Researcher: The target is an amidase domain-containing protein from the Bacillus cereus group, possibly just one domain of it.

Target sequence: MLPASTSVINQKINIEAALAYVQKWWNKRNPDYKAWDPNDCANYISQILKAGGIQEKKTPPLTAQEGIDSNLNNWYSKKNSDGTFTVSRTWINVEDFYTYWSKTQRVIMPAELNIMKDIEVGDVVQLQPNSGKRYSHIMFVVKKDDKTIYLTGHTNDRKALDIQNIKDAYNLRVIKFS

Starting minibinder, 71 residues: SKLSPEEEKYLALAREFIKEEAKKRGMSTDDYLKMIKKIVRGESGNESNDFAKMLKVYKEDYPEVVERLLQ

Backbone model:
């Protein structure tokens, strides 16, 4: 058991468990979690990671007992006994997710990315419009064949979007969990 | 200010979400939006709206989009 304040470095996802979660929830909202539509993409990917065995972190200070905890060193989602939810902002927000996970996971930035070489099933892909604004969307890699890579995401709900459909419209950064 | 195509797409989705949420609550879209505006701007003692909480976070990254949404 790790101390509560210690971050686990370079966590690896359980692919089978993650893909089972995707099969069940890609077009639905799991009631064990708060739905954050129309801003559900990071929430969905965080759920996939959790189902794949990636460890939450919930340490003081906790800035909310219900709603959104602003501590960027936390990553968790909790359903409270009264049916309300407490979530860290890193669980539900694309840029805050990156702030949290880039501290412990390997990241590949757009300038260094070779899509077919560097991306594997179990990795997380964040999307930045070519306009140069912040990263606005996040997806999870569910399949790779010799031609392409497929991504799941919410808002819009996608089970297996071909990365070729988006790679020219977005800069992509990869957070490795594979 | 001018929004990117992706920002316009989000704005359209968020506006539809607001309309549907207002309907569920038996409120006009305008009244629901006014409530959201007050919460996001810190002008309300009632802070129990999850979408408004999310917008407070989202506007740190996308202030122009949130401003346009809450006009």
């Amino acid at each position: 058991m790790l101390p509560a304040s210690t971050s686990v470095i370079n966590q690896k996802i359980n692919i089978e468990a993650a893909l089972a979660y995707v099969q069940k929830w890609w077009n639905k909202r799991n009631p064990d979690y708060k739905a954050w539509d129309p801003n559900d993409c990071a929430n969905y990917i965080s759920q996939i990671l959790k189902a794949g065995g990636i460890q939450e972190k919930k340490t003081p200070p906790l800035t909310a007992q219900e709603g959104i905890d602003s501590n960027l060193n936390n990553w968790y989602s909790k359903k409270n006994s009264d049916g309300t939810f407490t979530v860290s902002r890193t669980w539900i927000n694309v840029e805050d997710f990156y702030t949290y996970w880039s501290k412990t996971q390997r990241v590949i930035m757009p300038a260094e990315l070779n899509i077919m070489k560097d991306i594997e099933v179990g990795d997380v892909v964040q999307l930045q419009p070519n306009s140069g604004k912040r990263y606005s969307h996040i997806m999870f890699v569910v399949k790779k064949d010799d031609k392409t890579i497929y991504l799941t995401g919410h808002t819009n709900d996608r089970k297996a979007l071909d990365i070729q459909n988006i790679k020219d419209a977005y800069n992509l950064r990869v957070i490795k969990f594979s | 200010s001018k929004l990117s195509p992706e920002e316009e797409k989000y704005l359209a989705l968020a506006r539809e979400f607001i309309k549907e949420e207002a309907k569920k609550r038996g409120m006009s879209t305008d009244d629901y939006l006014k409530m959201i505006k007050k919460i996001v701007r810190g002008e309300s003692g009632n802070e129990s709206n999850d979408f408004a909480k999310m917008l407070k976070v989202y506007k740190e990254d996308y202030p122009e989009v949130v401003e346009r949404l809450l006009q």

What is the site like?

Modeller: It is mostly loops, with hydrophobic target residues such as Trp36 and Pro38 among charged ones such as Lys34 and Arg134. The binder faces it with helices 1 and 3. All structures and binding effects here are computed estimates that await experimental confirmation.

Researcher: Each step builds on the best design so far, the parent. Does F17T+K53A improve recognition of the target?

Modeller: No, predicted recognition worsens. In binder helix 1, Phe17 lies against target Asp37 and Pro38, whereas threonine reaches only Pro38. In helix 3, Ala53 touches target Ile68 but gives up the lysine's salt bridge to target Glu66. Either substitution could be responsible.

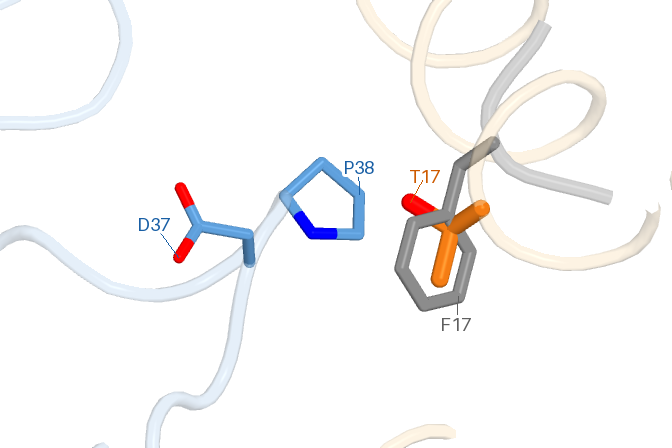
F17T is shown with the old side chain gray, the new one orange, and target Asp37 and Pro38 blue. Dashes in these pictures mark polar contacts in a single prediction; the discussion ignores those that don't recur across predictions.

Researcher: What is the impact of F17L on binding strength?

Modeller: Predicted strength falls sharply, and no reliable bound arrangement emerges. Leucine is still hydrophobic, so the flat ring of Phe17 may be what suits target Asp37 and Pro38.

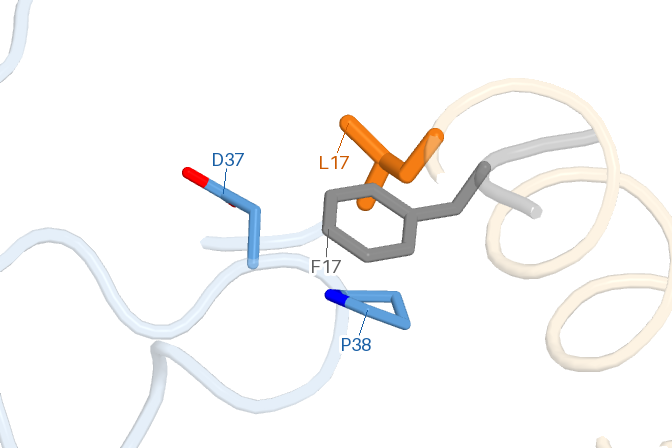
F17L is shown beside target Asp37 and Pro38.

Researcher: Tell me whether I39E+F51Y affects binding.

Modeller: It seems to: modelled binding improves, and this becomes the parent. Binder position 39, in helix 2, has no lasting target contact before or after. In helix 3, Tyr51 rests on target Pro38 as phenylalanine did, and Lys53 now meets target Ile68. The contacts don't clearly explain the gain or single out either substitution.

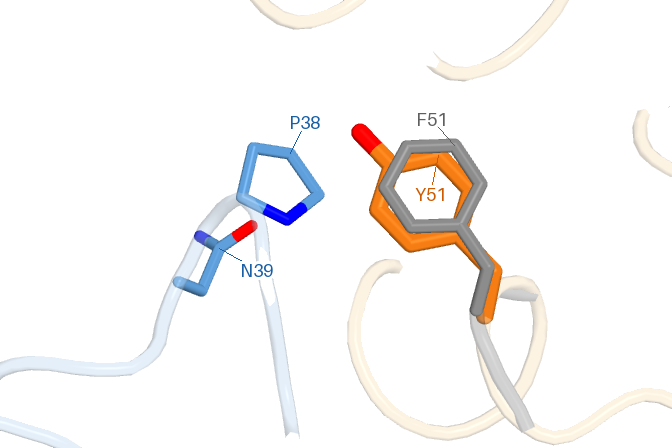
F51Y is shown with target Pro38 and Asn39.

Researcher: Does E6Y confer better recognition?

Modeller: Yes, predicted recognition improves, so the parent now carries E6Y+I39E+F51Y. In binder helix 1, Glu6 touched target Pro129 and hydrogen-bonded to target Tyr170. Tyr6 instead lies against target Pro129 and Ser136, and binder Tyr62 regains a contact with Ser136 lost in the previous step. A ring plausibly covers the proline better than a carboxylate does.

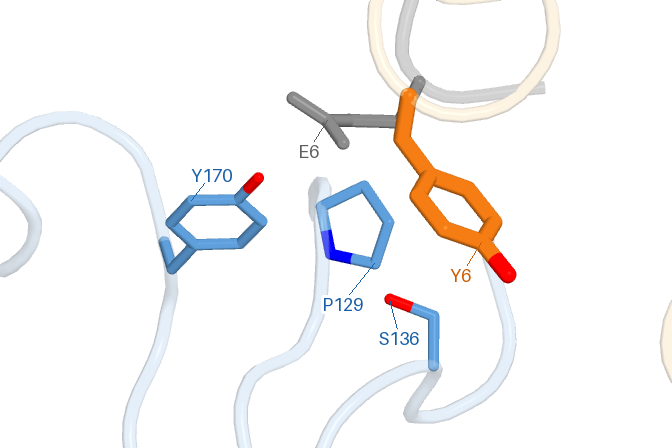
E6Y is shown with target Pro129, Ser136 and Tyr170.

Researcher: Identify the impact of Y10F on binding strength.

Modeller: Computed strength drops greatly, and the binder cannot be placed with confidence. Tyr10, in helix 1, sits against target Pro38 and Asn39 and hydrogen-bonds to the latter. Phenylalanine lacks only the hydroxyl, which suggests that this bond matters.

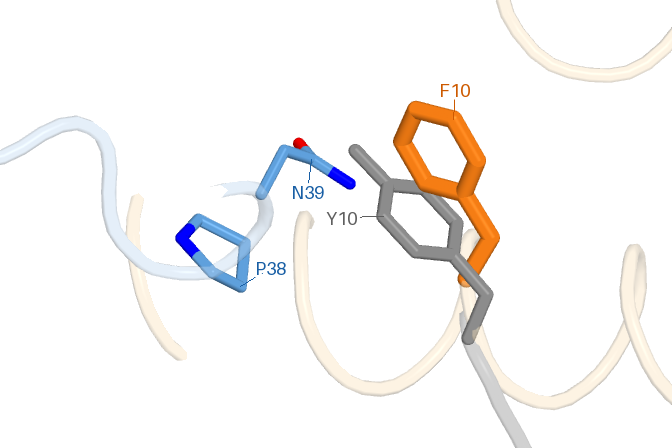
Y10F is shown beside target Pro38 and Asn39.

Researcher: Does V57F affect how the binder binds?

Modeller: It seems to: predicted binding weakens markedly. Val57, in binder helix 3, fits against target Ile68, Arg89 and Asn93. Phenylalanine trades Asn93 for target Ser70, while binder Asp61 loses its hydrogen bond to Asn93 and binder Glu7 its salt bridge to target Lys133. The added bulk probably shifts the interface.

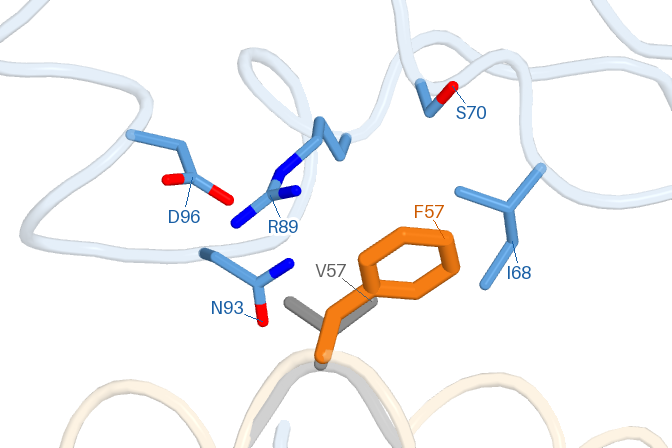
V57F is shown among target Ile68, Ser70, Arg89, Asn93 and Asp96.

Researcher: Is recognition improved by Y51M?

Modeller: No, it is predicted to be much worse. The binder's tyrosine rested on target Pro38, while methionine only grazes Asp37 and Pro38. Binder Ala14 now meets that proline, but a flexible chain at 51 seems a poor replacement for a ring.

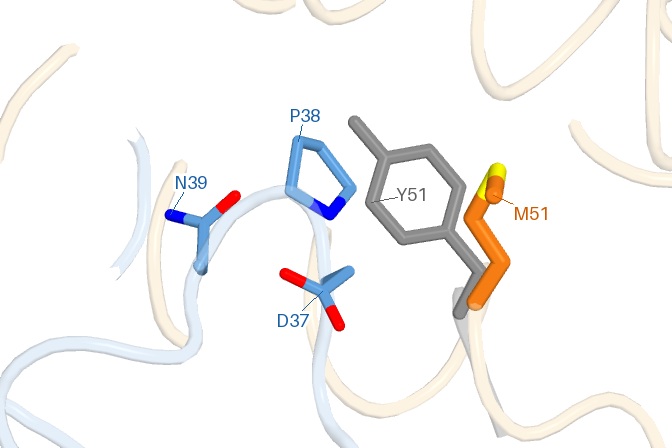
Y51M is shown with target Asp37, Pro38 and Asn39.

Researcher: How does F17L+Y62R change binding strength?

Modeller: Expected strength decreases steeply, with no dependable structure for the complex. Binder Tyr62, in a loop, touches target Arg134 and Ser136 and hydrogen-bonds to the Arg134 backbone. Another arginine might be repelled there, but F17L was already very damaging alone, so the effect of Y62R is unclear.

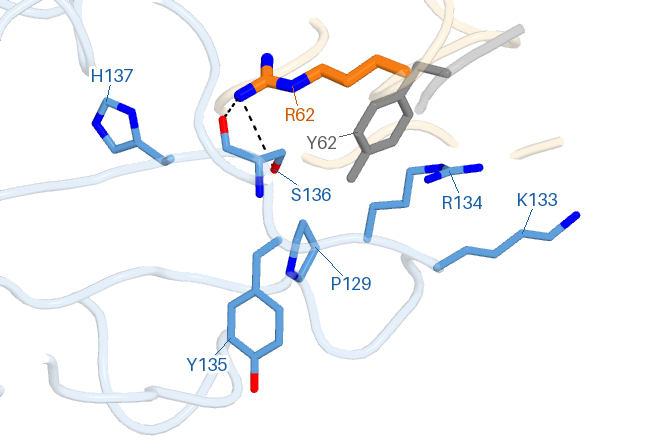
Y62R is shown with target Pro129, Lys133, Arg134, Tyr135, Ser136 and His137.

Researcher: Tell me whether E7Q+Y62W alters binding.

Modeller: Apparently so: modelled binding weakens. In binder helix 1, neutral Gln7 loses the salt bridge to target Lys133. Binder Trp62 contacts target Pro129, Arg134 and Ser136 but lacks the tyrosine's backbone hydrogen bond, and binder Asp61 loses its salt bridge to Arg134. These polar losses may explain the decline, though the substitutions cannot be separated.

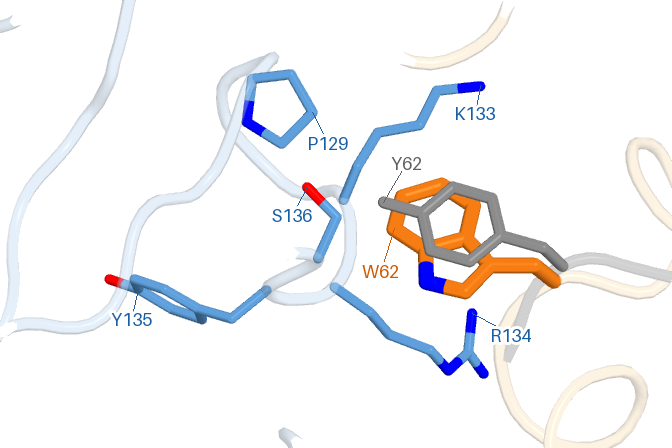
Y62W is shown with target Pro129, Lys133, Arg134, Tyr135 and Ser136.

Researcher: Does E60D+D61E give improved recognition?

Modeller: No, predicted recognition worsens severely, and the binder's placement becomes uncertain. In the parent's helix 3, Glu60 pairs with target Arg89, while Asp61 pairs with target Arg134 and hydrogen-bonds to target Asn93. The charges are preserved, so side-chain length probably matters at one or both positions.

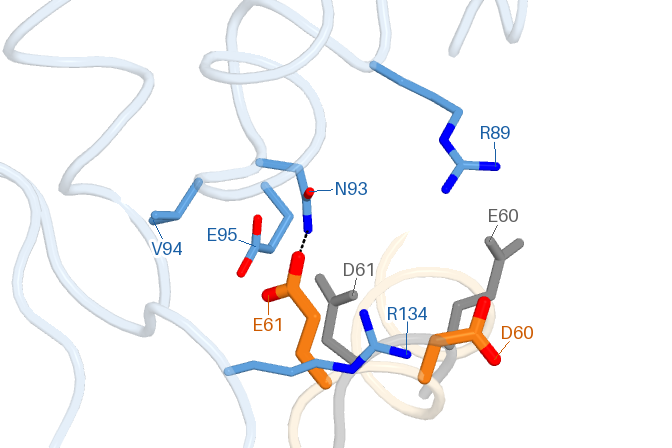
E60D+D61E is shown with target Arg89, Asn93, Val94, Glu95 and Arg134.

Researcher: Identify the effect of Y51N+E60Q on binding strength.

Modeller: Computed strength falls a long way, and no trustworthy complex results. Asparagine removes the binder ring that lay on target Pro38, and glutamine removes the charge that paired with target Arg89. Either loss could contribute.

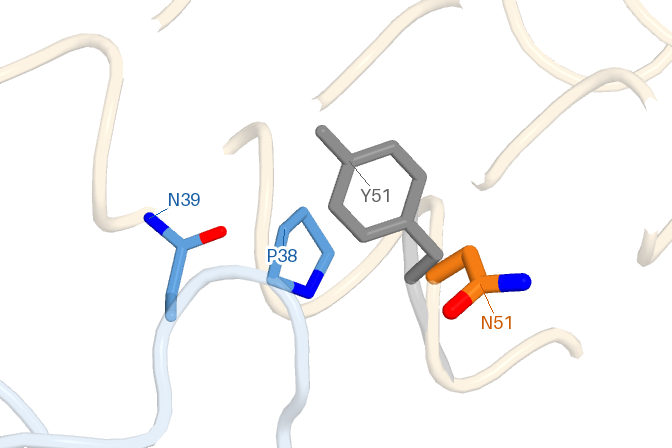
Y51N is laid onto the parent's pose beside target Pro38 and Asn39.

Researcher: Does D50R make a difference to binding?

Modeller: It seems to: predicted binding is far weaker, without a convincing bound position. Asp50, in binder helix 3, lies against target Trp36 and forms a salt bridge with target Lys34. A longer, positive side chain would presumably repel that lysine and could crowd the tryptophan.

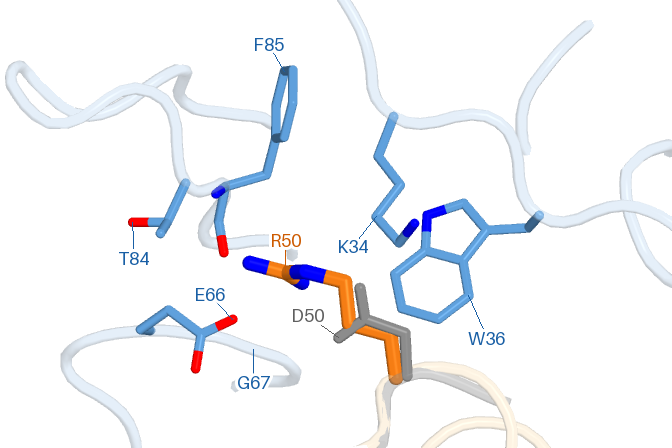
D50R is laid onto the parent's pose among target Lys34, Trp36, Glu66, Gly67, Thr84 and Phe85.

Researcher: Does E7M improve recognition of the target?

Modeller: No, modelled recognition worsens. Uncharged methionine gives up the salt bridge to target Lys133 and merely brushes target Ser136. Binder Asp61 also loses its bridge to target Arg134. New contacts from binder Tyr6 to target His137 and Tyr170 apparently don't compensate.

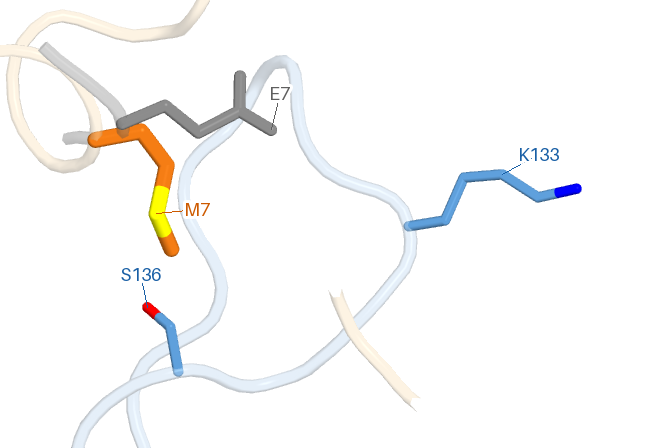
E7M is shown with target Lys133 and Ser136.

Researcher: What does E7D do to binding strength?

Modeller: Predicted strength decreases. Aspartate keeps the charge but makes no persistent target contact, and binder Tyr62 loses its hydrogen bond to the backbone of target Arg134. Reaching target Lys133 seems to take glutamate's extra length.

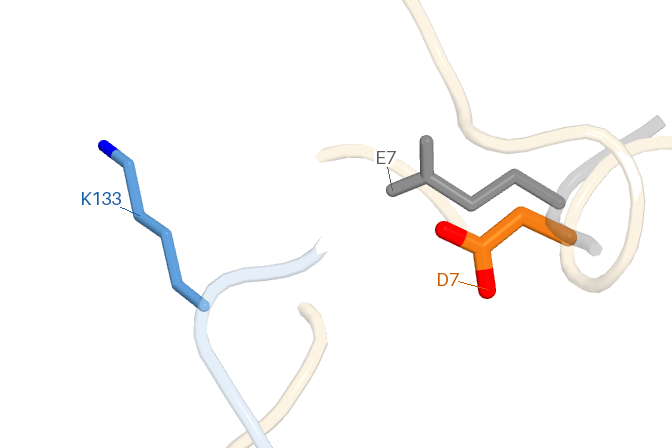
E7D is shown with target Lys133.

Researcher: Tell me whether Y6F+A14H affects binding.

Modeller: It appears to: computed binding weakens greatly. Binder Phe6 keeps target Pro129 and Ser136 and adds Tyr170. In helix 1, where Ala14 only skimmed target Pro38, histidine presses against it and hydrogen-bonds to target Asn39, while binder Tyr10 loses contact with Pro38. Histidine may be displacing Tyr10, but neither substitution is tested alone.

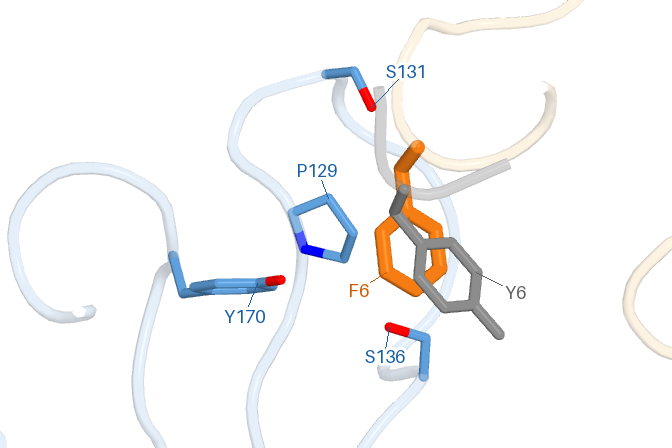
Y6F is shown with target Pro129, Ser131, Ser136 and Tyr170.

Researcher: Which design comes out best overall?

Modeller: The one carrying E6Y+I39E+F51Y. It is predicted to bind better than the start, and its interface is modelled with confidence.

Final sequence: SKLSPYEEKYLALAREFIKEEAKKRGMSTDDYLKMIKKEVRGESGNESNDYAKMLKVYKEDYPEVVERLLQ

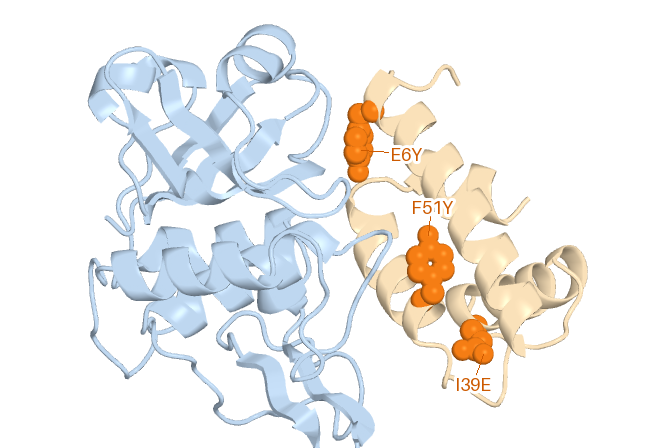
The final complex is shown with the target pale blue, the binder pale orange, and the side chains of E6Y+I39E+F51Y as orange spheres.

Researcher: What does this target want from a binder?

Modeller: The predictions favor aromatic rings against its loops. Binder Tyr10, Phe17 and Tyr51 gather around target Pro38, with Tyr10 also hydrogen-bonding to target Asn39. Binder Tyr6 covers target Pro129, and binder Tyr62 bonds to the backbone of target Arg134. Binder Met54, never varied, supplies hydrophobic contact with target Trp36 and Ile92, while compact Val57 suits the space by target Ile68 and Asn93.

They also favor acidic side chains of suitable reach: binder Glu7, Asp50, Glu60 and Asp61 pair with target Lys133, Lys34, Arg89 and Arg134, respectively.

Single substitutions argue against losing the ring at binder position 17 or 51, removing the hydroxyl at 10, putting a bulky ring at 57, reversing the charge at 50, and shortening or neutralizing Glu7. Paired substitutions suggest, less firmly, keeping position 14 small and leaving 60 to 62 alone. Even changes that preserve charge or hydrophobicity can cost predicted affinity here, so shape and length deserve as much care as chemical class.